# Mutations in a minibinder against a DJ-1/PfpI domain-containing protein

The target is a DJ-1/PfpI domain-containing protein.

Target sequence: MGLESKTVAIIAADEFEDIELEFPLLRLSEEGADILLVPVEGGLHTRPFCESKPVTGRFGTPMPPMVMEEGNRYESRTLEELKLDEIDCILIPGGFSPDQLRVNSDVIKLVSKAHKQGKLIAAICHGPQLLIEADIVDGRKVTSYEAVKTDLINAGGEYVDEPMVKDGNILTSRVPDDLPQFCQEIAEALSE

Starting binder sequence: RFSRKEIIERATYMFFQKLSVAFPDFYEMKNSKDYTEDAEREFIGEDFFEDIRYFILLLKLLGF

This is the structural model for those sequences.
Amino acid sequence: MGLESKTVAIIAADEFEDIELEFPLLRLSEEGADILLVPVEGGLHTRPFCESKPVTGRFGTPMPPMVMEEGNRYESRTLEELKLDEIDCILIPGGFSPDQLRVNSDVIKLVSKAHKQGKLIAAICHGPQLLIEADIVDGRKVTSYEAVKTDLINAGGEYVDEPMVKDGNILTSRVPDDLPQFCQEIAEALSE
Amino acid sequence: RFSRKEIIERATYMFFQKLSVAFPDFYEMKNSKDYTEDAEREFIGEDFFEDIRYFILLLKLLGF
């Protein structure tokens, strides 16, 4: 399916799970989507590289990663530059990034507003922590990395241990092995 | 849309970009007059091995 008219914003702070950014970036671009990379600074944390610029994943992937000239499928935006009406999907990788993002009120407001507008909210691994902070999991089927399970249940979610779980405009997955199904469902949802 | 060749080229470029950020000056350290095998072992730790594993997993998940 072609995503040539669709835009996906990938939002991450320091120590994001590299493959959970890298795979969607490549897979969704392969389908024709435009990707907006939204680094959120402020990760002064437990890793030696938490204070580096640019925002950097657990295994050294900078944000943005190296951009090849052909295609121009990758652009960077600050959180302040991001406009909700230009995006169709917010994608939230895991790692330690969600722990930092969930205390950023501007990020949480963006997620909440995007949900209310019917934009696709896709979160994998620890990414569902942001859905808890945005208070959008109550009464919904969701999944996550195992360590977030009890938190989702306490937030009112119905935890489902499957590779990909979609309920309305909220799409969640658990671990890197789920990435193919995660991105396939994103592509299907955005294709109508 | 990108071809399969373009996707693997992009994945490969991102992997090498990752190495330059995670291990800054590794090449410069290897050629330094202050080089020691102990300094190299500190550069090439468990995190570097994990980077290779993740790159292989990325290619596998992409269907290569």
């Amino acid at each position: 399916m072609g995503l040539e008219s669709k835009t996906v914003a990938i939002i991450a702070a320091d120590e994001f799970e590299d493959i959970e950014l890298e795979f969607p970036l490549l897979r969704l671009s392969e389908e024709g989507a435009d990707i907006l990379l939204v680094p959120v600074e402020g990760g002064l944390h437990t890793r030696p590289f938490c204070e580096s610029k640019p925002v950097t994943g657990r295994f050294g992937t900078p944000m943005p990663p190296m951009v090849m000239e052909e295609g121009n499928r990758y652009e960077s935006r600050t959180l302040e530059e991001l406009k909700l009406d230009e995006i169709d999907c917010i994608l939230i990788p895991g790692g330690f990034s969600p722990d930092q993002l969930r205390v950023n009120s501007d990020v949480i407001k963006l997620v909440s507003k995007a949900h209310k507008q019917g934009k696709l909210i896709a979160a994998i691994c620890h990414g569902p922590q942001l859905l808890i902070e945005a208070d959008i999991v109550d009464g919904r089927k969701v999944t996550s990395y195992e360590a977030v399970k009890t938190d989702l249940i306490n937030a009112g979610g119905e935890y489902v241990d499957e590779p990909m779980v979609k309920d309305g405009n909220i799409l969640t997955s658990r671990v890197p092995d789920d990435l193919p199904q995660f991105c396939q469902e994103i592509a299907e949802a955005l294709s109508e | 849309r990108f071809s399969r060749k373009e996707i693997i080229e992009r994945a490969t470029y991102m992997f090498f970009q990752k190495l330059s950020v995670a291990f800054p000056d590794f090449y410069e350290m290897k050629n330094s007059k202050d080089y020691t095998e102990d300094a190299e072992r500190e550069f090439i730790g468990e995190d570097f091995f994990e980077d290779i594993r993740y790159f292989i997993l990325l290619l596998k998940l992409l269907g290569f």

All structures and binding outcomes described here are computational predictions, and none has been tested by experiment.

## Leu58 to Phe

Mutating Leu58 to Phe is predicted to impair binding severely. In the starting design, this leucine in the binder's second helix rests against the target's Ile19, Glu22, Phe23 and Leu26. The mutant cannot be placed reliably on the target. Phenylalanine is also hydrophobic, so its greater bulk and flat ring may be the problem. The starting sequence remains the working design.

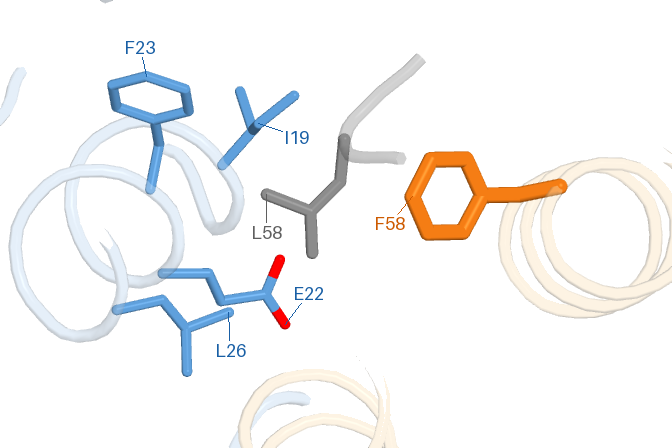
Leu58 to Phe, overlaid on the earlier pose near target Ile19, Glu22, Phe23 and Leu26, with the old side chain gray, the new one orange and target residues blue. Throughout, dashed lines are the polar contacts of just the one model drawn; the text goes by what most predictions agree on, which may be fewer bonds.

## Arg4 to Phe and Gln17 to Phe

With Arg4 and Gln17 both mutated to Phe, predicted affinity is much lower. In the first helix, Arg4 forms a salt bridge with target Glu30, despite the like charge of target Arg27 nearby, while Gln17 touches target Pro62 and Met66. The mutant has no dependable pose. Phenylalanine cannot preserve the salt bridge, but either mutation could be responsible, and neither is kept.

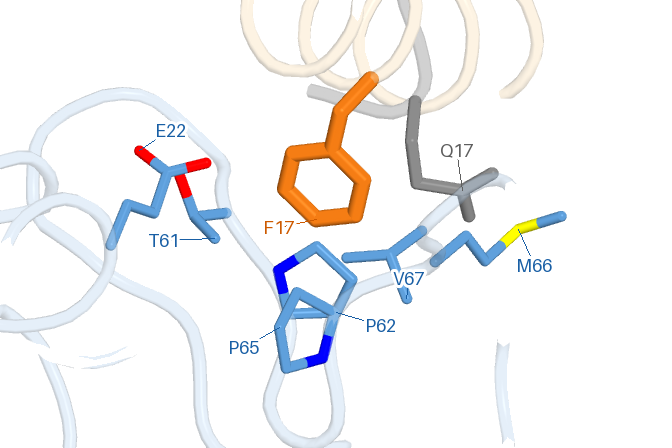
Gln17 to Phe beside target Pro62, Pro65, Met66 and Val67.

## Leu58 to His and Leu61 to Met

Combining Leu58 to His with Leu61 to Met is expected to give a far weaker binder. Both leucines contact target Phe23, and Leu61 also reaches target Pro180. Histidine brings a polar ring to a largely nonpolar patch, which may explain why no convincing complex emerges. The effect of methionine cannot be separated, and the pair is discarded.

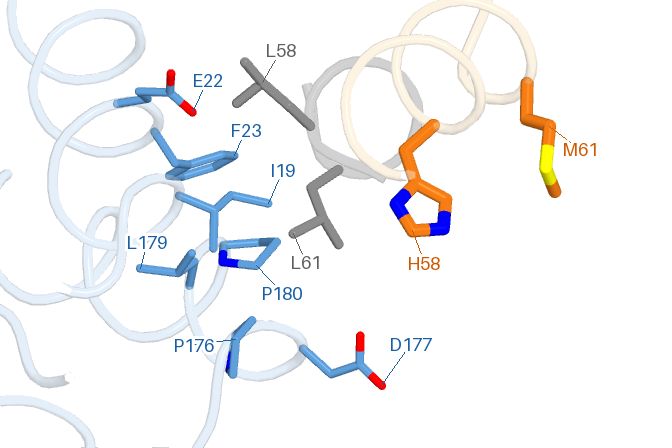
Leu58 to His and Leu61 to Met, overlaid on the earlier pose near target Ile19, Phe23 and Pro180.

## Lys18 to Tyr

The mutation of Lys18 to Tyr is predicted to diminish binding sharply. Lys18, in the first helix, pairs with target Glu22 and lies along the target loop at Gly60 and Thr61. Tyrosine replaces its flexible, charged chain with a broad neutral ring, and the binder's position becomes uncertain. Loss of the salt bridge is a plausible contributor, and lysine stays.

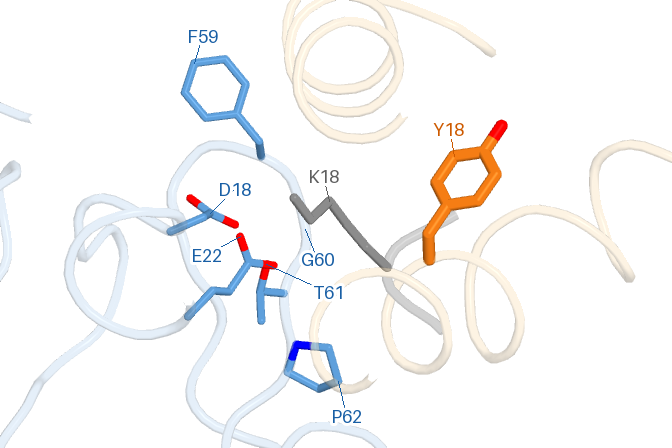
Lys18 to Tyr, overlaid on the earlier pose near target Glu22, Gly60 and Thr61.

## Phe2 to Lys and Ala11 to Tyr

Predicted affinity is far lower when Phe2 becomes Lys and Ala11 becomes Tyr. Phe2, in the binder's opening loop, covers target Ser29, Glu30, Gly71 and Arg73, whereas Ala11 only grazes target Leu26. The modelled complex is unreliable. Removing the first ring may cost packing, and adding the second may crowd the interface. Both mutations are rejected.

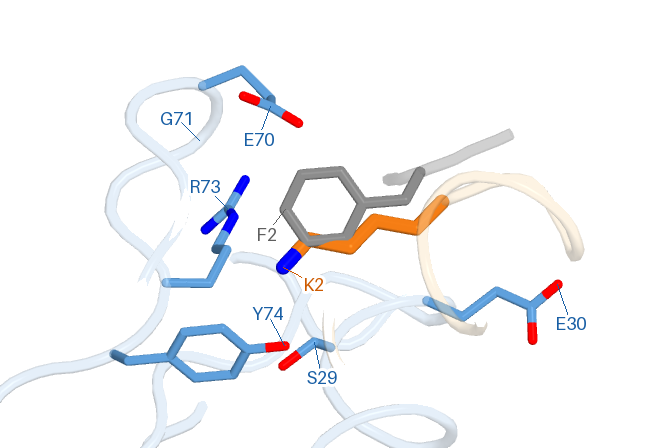
Phe2 to Lys, overlaid on the earlier pose near target Ser29, Glu30, Gly71 and Arg73.

## Lys18 to Arg and Leu61 to Lys

Together, Lys18 to Arg and Leu61 to Lys are predicted to impair binding greatly. Arginine retains the charge that pairs with target Glu22, though in a larger group. Lysine at position 61 puts a charge where leucine meets the target's nonpolar Phe23 and Pro180. That seems the harsher substitution, but the mutant lacks a trustworthy pose and the blame cannot be assigned. Neither is adopted.

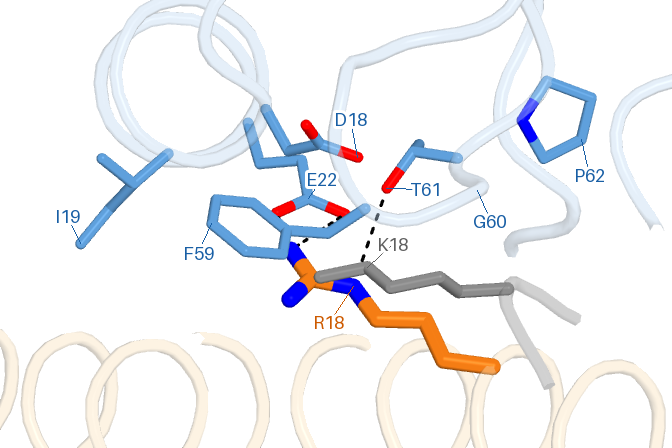
Lys18 to Arg beside target Glu22, Gly60 and Thr61.

## Arg1 to Phe and Tyr54 to Lys

A design carrying Arg1 to Phe and Tyr54 to Lys is expected to be a much weaker binder. Arg1 forms a salt bridge with target Glu4 and a hydrogen bond to the backbone of target Met1, neither of which a phenylalanine side chain can supply. Tyr54, in the second helix, hydrogen-bonds to target Glu17 and leans on target Ile19 and Phe59. Changes at either site could explain the lack of a settled pose, and both are dropped.

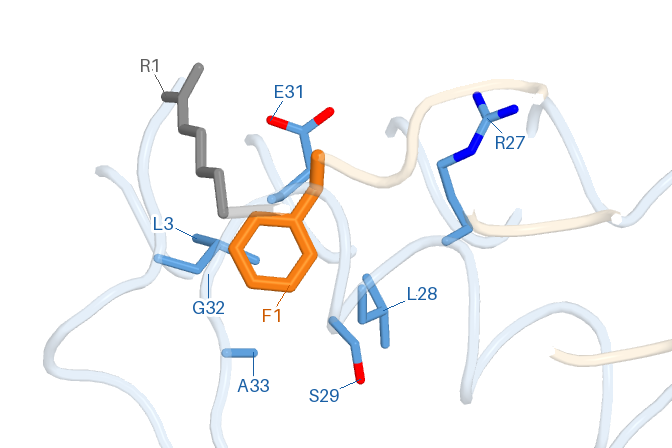
Arg1 to Phe, overlaid on the earlier pose near target Leu3, Ser29 and Glu31.

## Glu6 to Leu

Mutating Glu6 to Leu is predicted to diminish binding greatly, and it is not kept. This first-helix glutamate has no consistent contact with the target, yet the mutant cannot be positioned with confidence. The contacts do not explain the result.

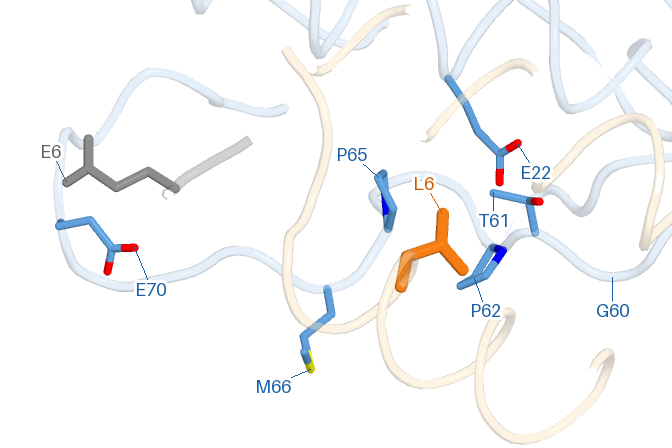
Glu6 to Leu, overlaid on the earlier pose, with target residues including Pro65, Met66 and Glu70.

## Met14 to Val and Leu62 to Phe

With Met14 to Val and Leu62 to Phe, predicted affinity is again much lower. Met14 extends from the first helix to target Glu22, Leu26 and Pro65. Leu62 sits against target Phe23 and Leu26, with a backbone hydrogen bond to target Arg27. No credible pose is found, perhaps because valine is too short or phenylalanine too bulky. The working design is unchanged.

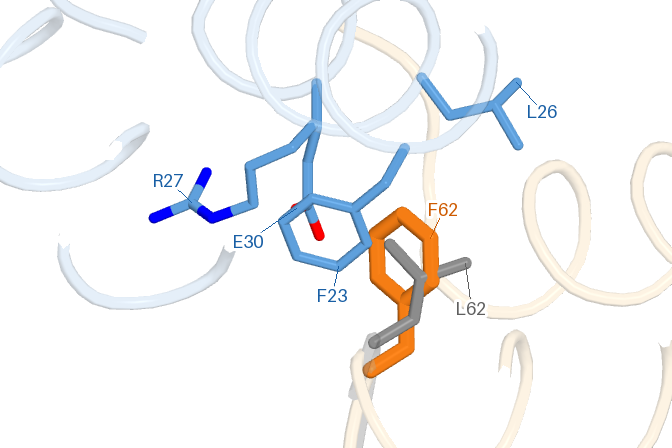
Leu62 to Phe beside target Phe23, Leu26, Arg27 and Glu30.

## Arg10 to Gln and Tyr13 to His

Arg10 to Gln, together with Tyr13 to His, leaves predicted binding about the same. Arg10 touches target Met68 and hydrogen-bonds to the backbone of target Glu70. Glutamine bonds to the Met68 backbone instead and adds contact with target Leu26 and Val67. Histidine, like tyrosine, lies on target Met66 and Met68. This target loop appears to accept different polar partners, but the pair offers no clear advantage and is set aside.

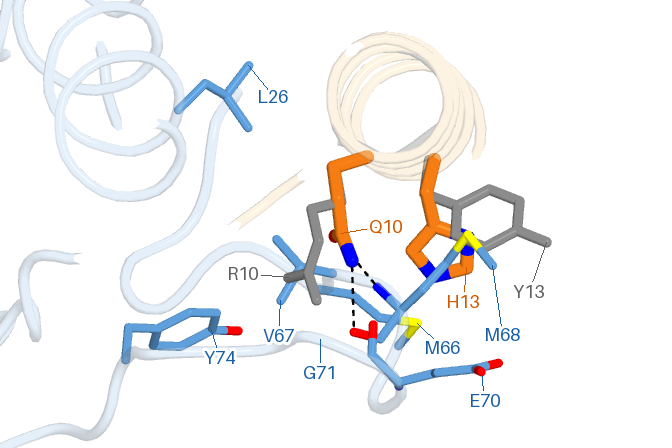
Arg10 to Gln and Tyr13 to His beside target Leu26, Met66, Val67, Met68 and Glu70.

## Ile7 to Val

Shortening Ile7 to Val is predicted to improve binding. In the first helix, isoleucine touches target Leu26 and Glu30, while valine touches only Glu30. Elsewhere, binder Arg10 gains a hydrogen bond to the backbone of target Gly71, and binder Tyr13 gains one to that of target Val67. The smaller side chain may let the helix settle more favorably against this loop. The mutant becomes the working design.

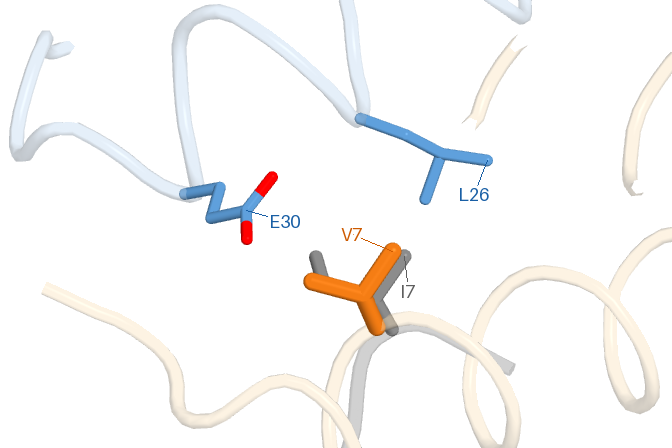
Ile7 to Val beside target Leu26 and Glu30.

## Arg4 to Tyr

The mutation of Arg4 to Tyr is expected to produce a far weaker binder. Arginine lies against target Glu30 and forms a salt bridge with it, whereas the tyrosine mutant has no reliable placement. This single mutation, consistent with the earlier design containing Phe4, suggests that a neutral ring is a poor substitute for the positive charge. Arg4 is retained.

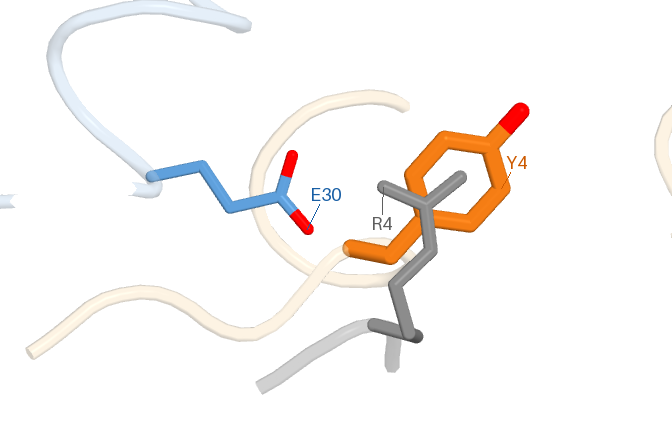
Arg4 to Tyr, overlaid on the earlier pose near target Glu30.

## Leu58 to Asn and Leu62 to Gln

Mutating Leu58 to Asn and Leu62 to Gln is predicted to impair binding heavily. In the working design, both leucines cover target Phe23 and Leu26. Polar amides are probably costly to bury against these hydrophobic side chains, and the mutant yields no well-defined complex. Both leucines stay.

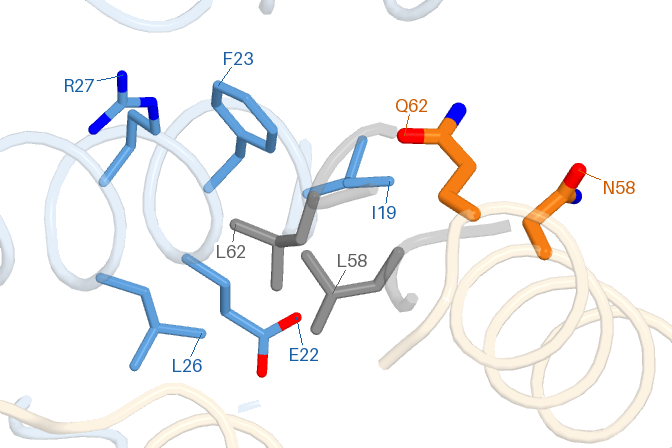
Leu58 to Asn and Leu62 to Gln, overlaid on the earlier pose near target Ile19, Phe23, Leu26 and Arg27.

## Asp25 to Leu and Tyr54 to Gln

Predicted affinity is higher with Asp25 to Leu and Tyr54 to Gln. Asp25, in the first helix, has no consistent partner, whereas leucine reaches the target's Phe49. Tyr54, which in the working design hydrogen-bonds to the backbone of target Asp18 and Ile19, gives way to a glutamine resting on target Phe59.

Binder Arg10 also shifts its backbone hydrogen bonding from target Gly71 to Met68 and Glu70. Binder Tyr13 and Gln17 lose their bonds to the backbone of target Val67, and Gln17 gains contact with target Pro62. New packing on the target's phenylalanines may account for the improvement, though neither mutation can be credited alone. Both enter the working design.

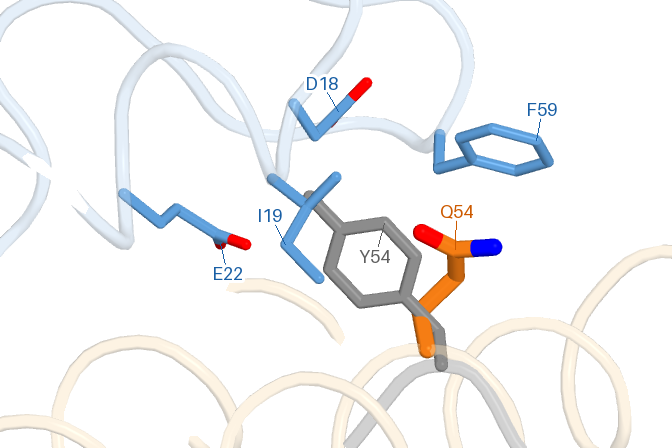
Tyr54 to Gln beside target Asp18, Ile19, Glu22 and Phe59.

## Glu9 to Tyr

Predicted binding is essentially unchanged by Glu9 to Tyr. Either side chain touches target Met68 from the first helix. Binder Arg1 gains a salt bridge with target Glu31, but binder Arg10 loses its bond to the Met68 backbone, and binder Leu58 loses contact with target Leu26. These shifts may offset one another, and the mutation is not carried forward.

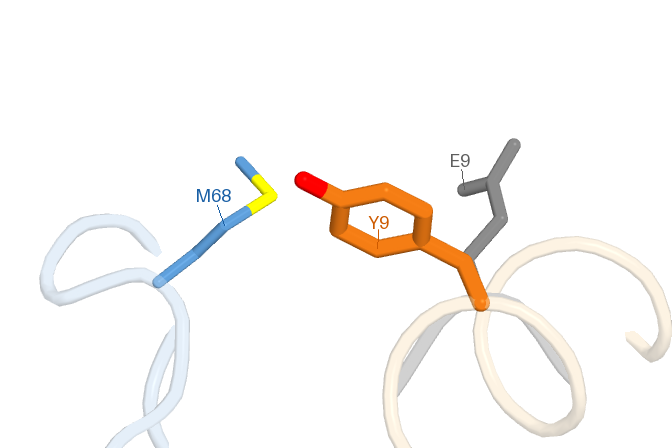
Glu9 to Tyr beside target Met68.

## Glu50 to Asp and Asp51 to Lys

Glu50 to Asp, combined with Asp51 to Lys, is predicted to boost binding. In the second helix, aspartate preserves the contact of Glu50 with target Phe59. Asp51 only brushes target Arg47 and Phe59, whereas lysine packs against the Phe59 ring, plausibly through its long aliphatic chain.

Binder Arg10 exchanges its bonds to the backbone of target Met68 and Glu70 for one to target Tyr74, and gains contact with target Val67. Binder Phe2 loses contact with target Arg73. Fuller coverage of Phe59 may explain the gain, but the mutations are not tested separately. Both are kept.

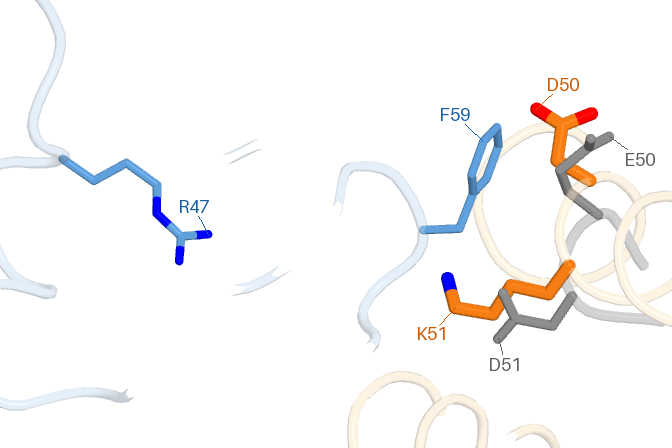
Glu50 to Asp and Asp51 to Lys beside target Arg47 and Phe59.

## The resulting design

The best design carries Ile7 to Val, Asp25 to Leu, Glu50 to Asp, Asp51 to Lys and Tyr54 to Gln. It is expected to be a much stronger binder than the starting design, and its interface is modelled with confidence, although Leu25 is no longer among its clear contacts.

Final binder sequence: RFSRKEVIERATYMFFQKLSVAFPLFYEMKNSKDYTEDAEREFIGEDFFDKIRQFILLLKLLGF

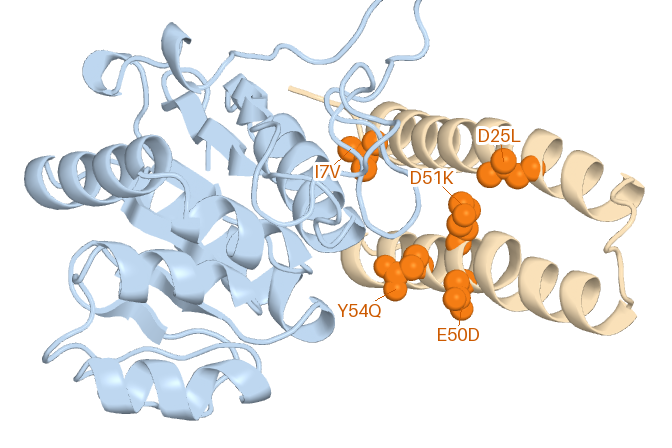
The whole final complex, with the target pale blue, the binder pale orange and side chains that differ from the start as orange spheres.

## What the predictions favor

The predictions favor an aliphatic core, with binder Met14, Leu57, Leu58, Leu61 and Leu62 covering the patch around target Ile19, Phe23, Leu26 and Pro180. Around it, they favor keeping positive charges: binder Arg1 for target Glu4 and Glu31, Arg4 for target Glu30, and Lys18 for target Glu22.

At the edges, the preferred arrangement has a small valine at binder position 7, with Asp50, Lys51 and Gln54 against target Phe59. Binder positions 10, 13 and 17 follow the target loop around Met66 to Met68, where side chains that both pack and hydrogen-bond appear suitable. Positions 9, 10 and 13 tolerate some variation.

The clearest mutations to avoid are Phe at binder position 58, Tyr at 4 or 18, and Leu at 6, each predicted to be very damaging alone. Polar or charged replacements for the core leucines also appear unfavorable, although that evidence comes only from paired mutations.